# Designing a minibinder for a Streptosporangium winged helix protein

The target is a winged helix-turn-helix domain-containing protein from Streptosporangium.

Target sequence: MMVEKTGRPAYLQIVDELRGQIRAGSLQPGAALPSTAQLCERFDVSASVVKAAISVLRTEGLVVGQQGKGVFVRQAPAEPSEPVAPEMASEILEQLTQMRHSLKQMGDRLSALEAAVFEERG

Starting binder sequence: SKEEIIKKLKQLKKDKLKWLKDLEELGEIVKPEIDNEEFKKLYKEIQIQIKETKRQLSKVDEYIRILQ

Predicted structure:
Amino acid sequence: MMVEKTGRPAYLQIVDELRGQIRAGSLQPGAALPSTAQLCERFDVSASVVKAAISVLRTEGLVVGQQGKGVFVRQAPAEPSEPVAPEMASEILEQLTQMRHSLKQMGDRLSALEAAVFEERG
Amino acid sequence: SKEEIIKKLKQLKKDKLKWLKDLEELGEIVKPEIDNEEFKKLYKEIQIQIKETKRQLSKVDEYIRILQ
């Protein structure tokens, strides 16, 4: 199952797929969702995309997180709430913060290699 | 050696390309939501990071050419 490069955001395509599995009973009430890592591998997307998809499903009342145990299909779906933005924004900000640290480290690697390039070229 | 530097540059390029893919996917998550002011700010920052990553990729490619 691959996410299409269309005008529809990747995380919503993942939401559609997982929602369909929950509605069809392939993911039964009380069952654990695959881990973030497993979903990243299955859909060939980053953790940020998977976390956004899970946030939508949680706001729709289809899944619930259990601390230290993962994300589970809710036993009785709740009514979806109207606003999803603050919870999704918090998760995206966390991912962007982690990405900033990694980008700084890669910039430092580039700077070190730049010095080596000019020394080697002479 | 030149060969060692080129290998490190190619690995860095691979890492940055993967990072660019992650940034672009994050941008696609946020883009439909930019009517919300918080997501608009996040989208702007993501675009800045994409631009910087692309600039660094161009430098990596140039340095590989210089040593080859």
């Amino acid at each position: 199952m691959m996410v299409e490069k269309t005008g529809r955001p990747a995380y919503l395509q993942i939401v559609d797929e997982l929602r369909g599995q929950i509605r069809a009973g392939s993911l039964q009430p009380g069952a654990a969702l695959p881990s973030t890592a497993q979903l990243c591998e299955r859909f060939d997307v980053s953790a940020s995309v998977v976390k956004a998809a899970i946030s939508v499903l949680r706001t729709e009342g289809l899944v619930v997180g259990q601390q230290g145990k993962g994300v589970f299909v809710r036993q009785a779906p709740a009514e979806p709430s109207e606003p999803v933005a603050p919870e999704m924004a918090s998760e995206i900000l966390e991912q962007l913060t982690q990405m900033r640290h990694s980008l700084k480290q890669m910039g430092d690697r580039l700077s070190a290699l730049e010095a080596a390039v000019f020394e080697e070229r002479g | 050696s030149k060969e060692e530097i080129i290998k490190k540059l190619k690995q860095l390029k691979k890492d940055k390309l993967k990072w660019l893919k992650d940034l672009e996917e994050l941008g696609e998550i946020v883009k439909p939501e930019i009517d919300n002011e918080e997501f608009k700010k996040l989208y702007k920052e993501i675009q800045i990071q994409i631009k910087e990553t692309k600039r660094q990729l161009s430098k990596v490619d140039e340095y590989i050419r210089i040593l080859q």

Every structure and every verdict on binding here comes from computation rather than experiment.

## The binder's first helix and connecting loop

Would replacing L with K at position 12 likely compromise the binder's hold on the target? Yes, the predicted hold is far weaker. In the parent, the best design so far and at this point the starting one, L12 lies in the first helix against the target's M106, R109 and L110. The mutant yields no reliable bound structure. A plausible reason is that lysine brings a positive charge into a largely hydrophobic patch, next to an arginine.

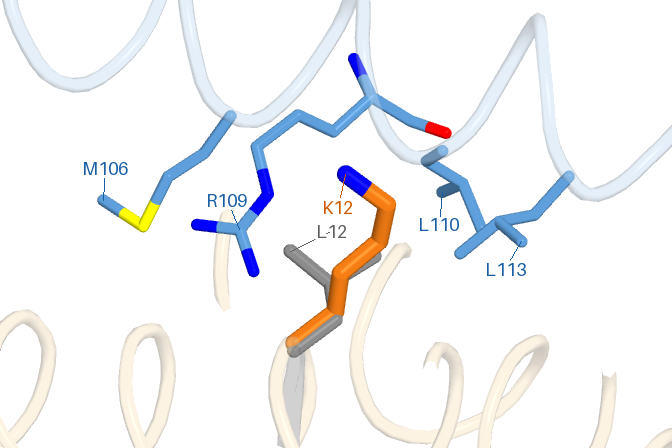
L to K at position 12, laid onto the parent's pose, with the old side chain gray, the new one orange and the target's M106, R109, L110 and L113 blue. Dashes in these pictures mark polar contacts in a single prediction; the discussion ignores those that don't recur across predictions.

Does the mutant with P to L at position 32 bind less or more avidly than the parent? About equally, by prediction. This residue sits in the loop between the binder's helices, and leucine rests on the target's P9 just as proline does. Either nonpolar side chain seems adequate, and the parent stays.

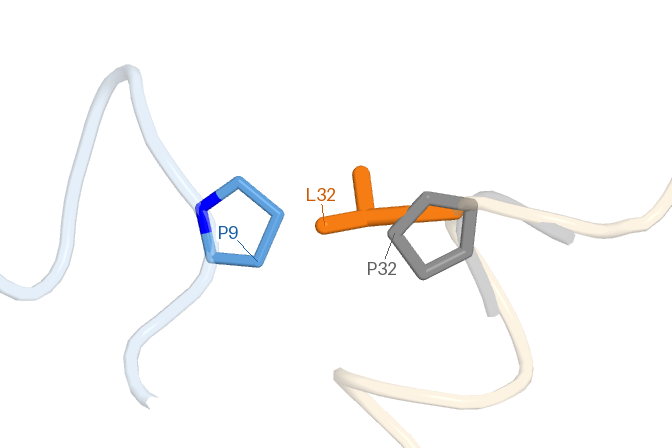
P to L at position 32, beside the target's P9.

Is D to S at position 15 good or bad for binding? Neither, the prediction says. The binder's D15, in the first helix, forms a salt bridge with the target's R109, while serine only grazes the target's M106. That charge pair appears dispensable in this parent, but removing it gains nothing, so aspartate remains.

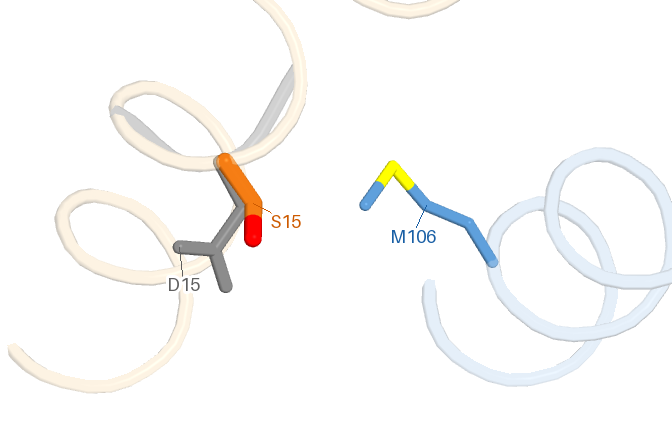
D to S at position 15, near the target's M106.

Does I in place of L at position 26 weaken binding? No, it is predicted to strengthen it. Leucine at this first-helix position touches the target's I92; isoleucine keeps that contact and adds M99. The two are equally large, but isoleucine branches nearer the backbone, which may fit this hydrophobic surface better. Elsewhere, the binder's K18 gains a hydrogen bond to the backbone of the target's T6. This mutant becomes the parent.

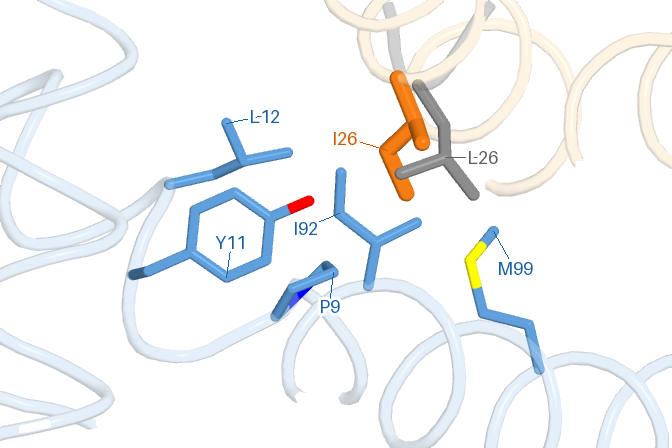
L to I at position 26, with the target's P9, Y11, L12, I92 and M99.

Could L to H at position 23 weaken the interaction? Unlikely; it should stay similar. Both side chains lean from the first helix onto the target's M99, so a more polar ring can apparently stand in for leucine. Nearby, the binder's E25 gains hydrogen bonds to the target's S46, while the binder's D22 loses a salt bridge to the target's R8. Leucine is kept.

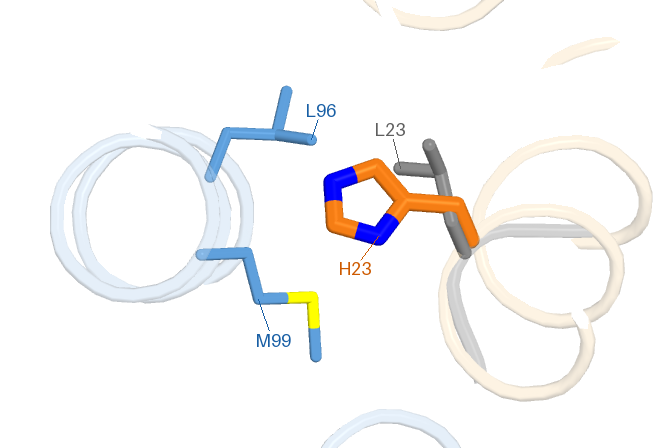
L to H at position 23, with the target's L96 and M99.

With I26 now in place, is the mutant with D to S at position 15 a weaker or stronger partner? Weaker, the prediction suggests. The salt bridge to the target's R109 disappears again, and serine makes no lasting contact. This time the binder's L12 also loses touch with that arginine. Since the same replacement is neutral in the starting design, the value of aspartate seems to depend on its surroundings. It stays.

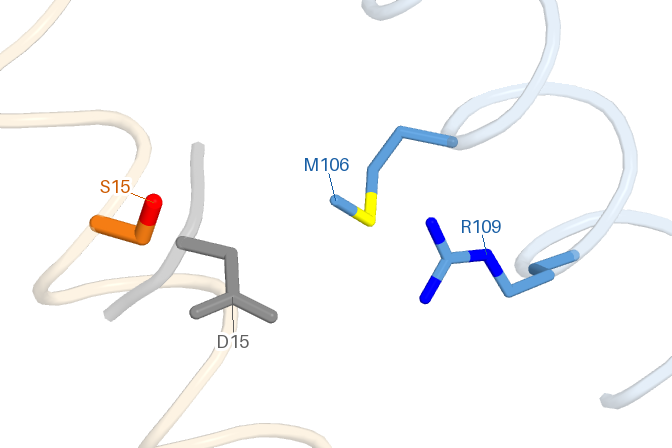
D to S at position 15, with the target's M106 and R109.

Would E to S at position 33 likely loosen the binder's grip? Yes, the modelled grip loosens. In the parent, this loop glutamate lies against the target's V84, and serine instead forms a hydrogen bond to that residue's backbone. Meanwhile the binder's I29 and V30 lose contact with the target's M88 and I92, respectively. The new bond may not repay that lost hydrophobic packing, and the mutant is set aside.

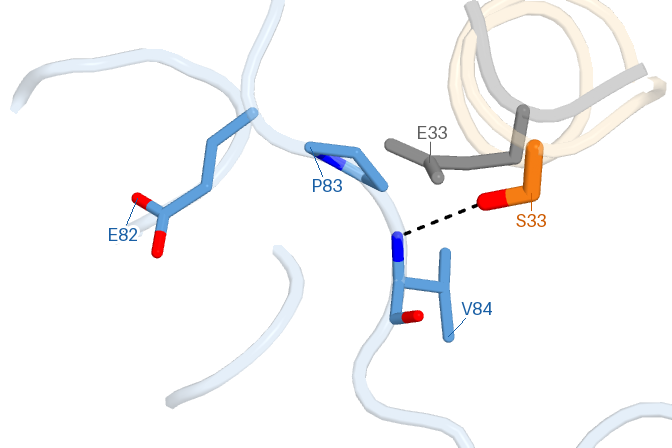
E to S at position 33, alongside the target's E82, P83 and V84.

## The second helix and the rim of the interface

How avidly does the mutant with Q to F at position 49 bind, compared with the parent? Less avidly, by prediction. Glutamine in the binder's second helix touches the target's L103, whereas phenylalanine reaches L96, R100 and L103. That wider contact does not explain the result. Perhaps the rigid ring fits less comfortably than a flexible polar chain. Glutamine is retained.

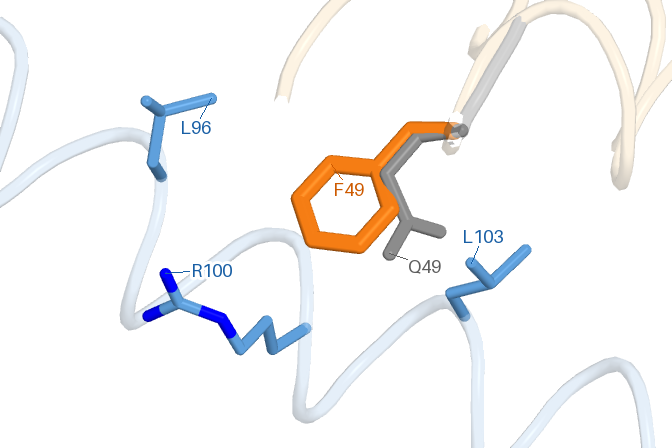
Q to F at position 49, with the target's L96, R100 and L103.

Good or bad for binding: K to Y at position 21? Bad, according to the prediction. This first-helix lysine sits near the target's R8, so removing its like charge might be expected to help. Yet tyrosine merely brushes the arginine, and the binder's E25 loses its salt bridge to it. Any relief from repulsion seems to be outweighed, and lysine stays.

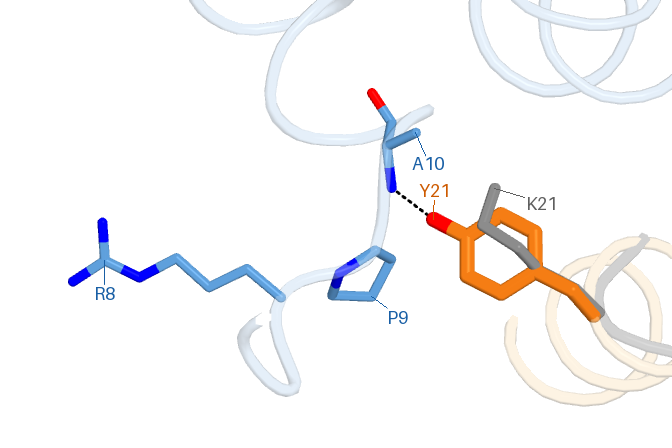
K to Y at position 21, near the target's R8, P9 and A10.

Does T to I at position 53 weaken binding? Yes, in the prediction it does. Threonine in the second helix hardly reaches the target's L103, while isoleucine settles against it, which would normally be favorable. The salt bridge between the binder's E25 and the target's R8 is again missing, but it lies far from the replacement, so the cause is unclear. The parent is unchanged.

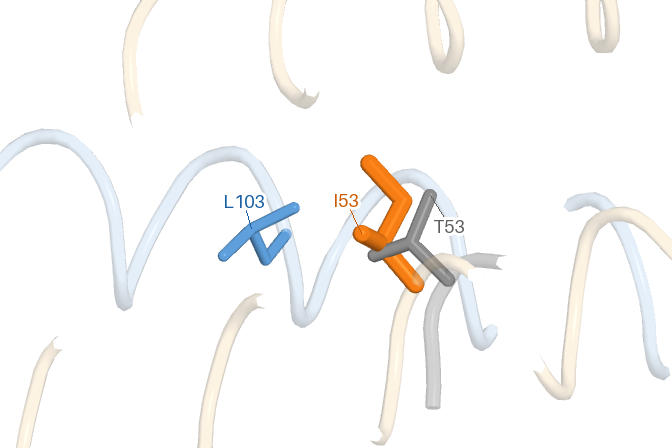
T to I at position 53, beside the target's L103.

## Facing the target's C-terminal helical stretch

Could K to H at position 16 weaken the interaction? Unlikely; it is expected to strengthen it. Both residues meet the target's M106 from the first helix. A mostly uncharged ring may suit methionine better than lysine does, especially with the target's positive R109 a turn away. The binder's I26 and I29 also pick up contacts with the target's L96 and Y11, respectively. The bond from the binder's K18 to the target's T6 disappears, as in several weaker mutants, so it does not seem decisive. H16 is carried forward.

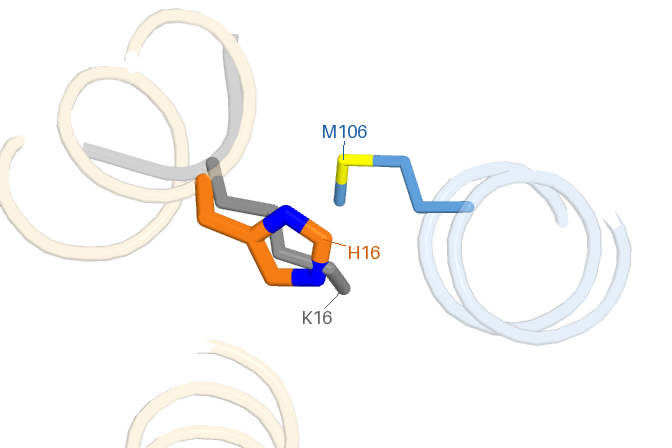
K to H at position 16, beside the target's M106.

Does V to P at position 30 make the binder a weaker or stronger partner? Much weaker, as modelled. Valine at the end of the first helix rests on the target's I92, whereas proline finds no stable contact, and the binder's neighboring I29 loses the target's V49. Proline cannot donate a backbone hydrogen bond, so it probably distorts this helical turn as well as giving up the packing. Valine stays.

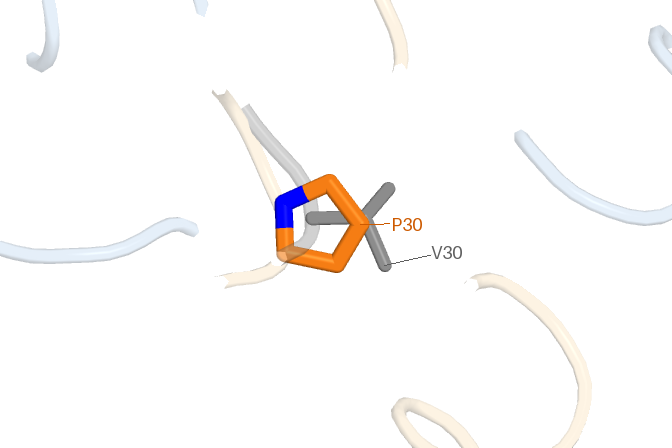
V to P at position 30, with no target residue near enough to be drawn.

Would E to H at position 45 likely compromise the hold on the target? Yes, the computed hold weakens. Glutamate in the second helix forms a salt bridge with the target's R100. Histidine lacks the negative charge and only skims the target's L96, while the binder's Q49 loses contact with the target's L103. The missing charge pair is a likely cause, and glutamate is kept.

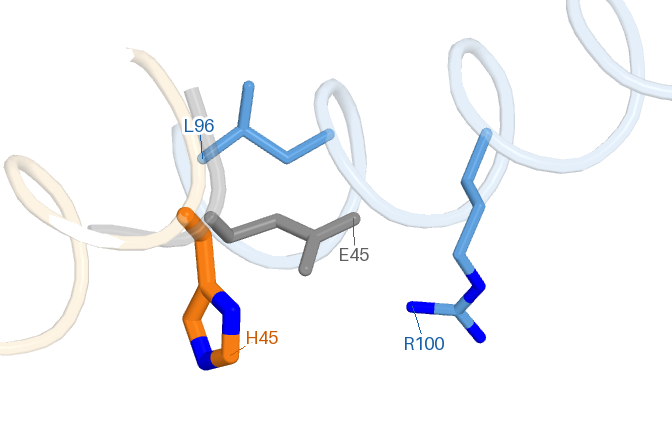
E to H at position 45, with the target's L96 and R100.

Is the mutant with W to F at position 19 a less or more avid binder than the parent? More avid, the prediction says. Tryptophan in the first helix contacts the target's M99, S102 and M106 and donates a hydrogen bond to the M99 backbone. Phenylalanine gives up that bond, keeps both methionines and trades S102 for L103. The smaller, wholly nonpolar ring seems to nest better among these hydrophobic side chains. This mutant is the new parent.

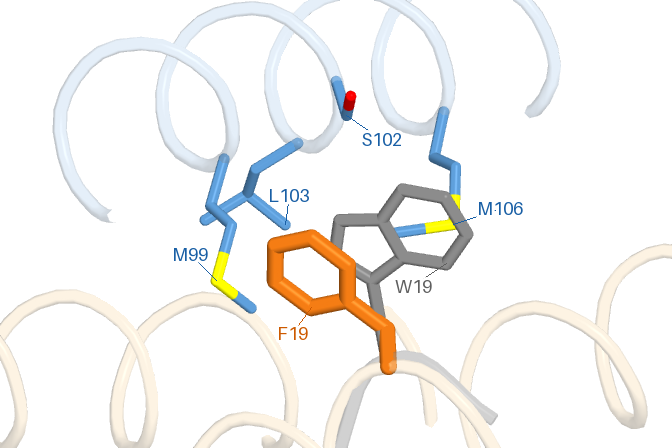
W to F at position 19, among the target's M99, S102, L103 and M106.

Is returning from I to L at position 26 good or bad for binding? Neither, as computed. In this parent, isoleucine touches the target's S48 and M99, while leucine lies against I92 and L96. With H16 and F19 present, the earlier advantage of isoleucine is no longer evident, which suggests that either shape can find useful packing. I26 remains.

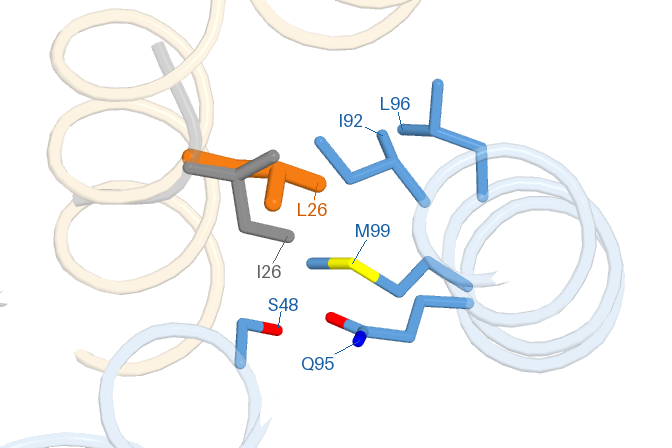
I to L at position 26, with the target's S48, I92, Q95, L96 and M99.

Does D to Y at position 15 weaken binding? No, predicted binding looks unaffected. Tyrosine forfeits the salt bridge to the target's R109 and makes only glancing contact with that residue and M106. Together with the two serine mutants, this suggests that the charge pair helps in some settings without being essential. Aspartate is retained.

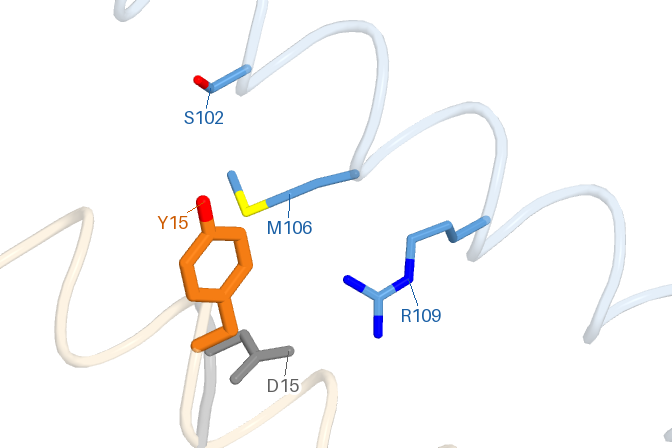
D to Y at position 15, near the target's S102, M106 and R109.

Could E to D at position 45 weaken the interaction? Unlikely; it should remain much the same. The shorter aspartate loses glutamate's contact with the target's L96 but preserves the salt bridge to R100. Set beside the histidine mutant, this implies that negative charge matters more here than length. The parent stands.

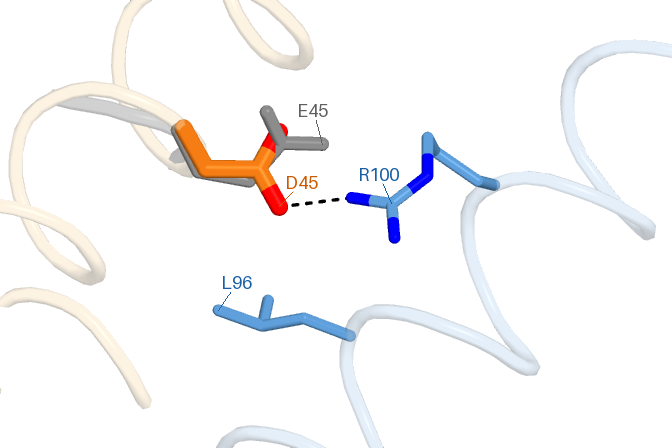
E to D at position 45, with the target's L96 and R100.

## What this target wants from a binder

The best design carries three replacements: L to I at position 26, K to H at position 16 and W to F at position 19. It is predicted to bind far better than the starting design, with a confidently modelled interface.

Final binder sequence: SKEEIIKKLKQLKKDHLKFLKDLEEIGEIVKPEIDNEEFKKLYKEIQIQIKETKRQLSKVDEYIRILQ

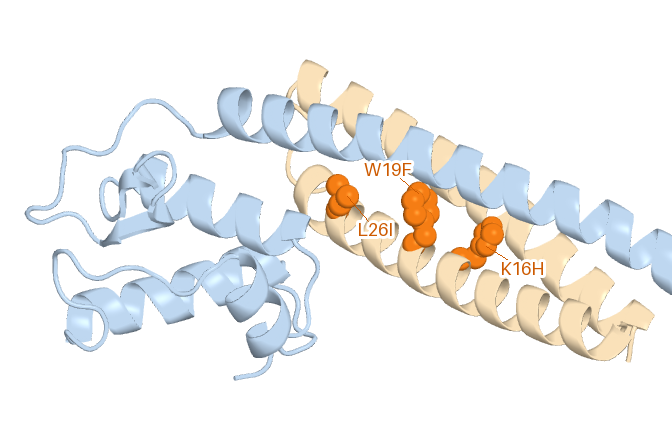
The final complex, with the target pale blue, the binder pale orange and the side chains that differ from the start shown as orange spheres.

The predictions favor two helices that cover the target's hydrophobic stretch from M88 to F118. On the binder's first helix, they favor leucine at 12 against the target's M106 and L110, histidine over lysine at 16, and phenylalanine over tryptophan at 19 against the target's M99, L103 and M106. Position 26 suits isoleucine or, in the final setting, leucine, and valine at 30 covers the target's I92. Positions 23 and 32 appear more tolerant.

On the second helix, the predictions favor an acidic residue at 45, facing the target's R100. Aspartate at 15, opposite the target's R109, is useful less consistently. The binder's I29, F39, L42 and Y63 also make broad contacts, though no replacement tests them.

The predictions argue most strongly against lysine at 12 and proline at 30. They also disfavor serine at 33 and the larger hydrophobic side chains tried at 21, 49 and 53, so extra nonpolar contact is not enough on its own.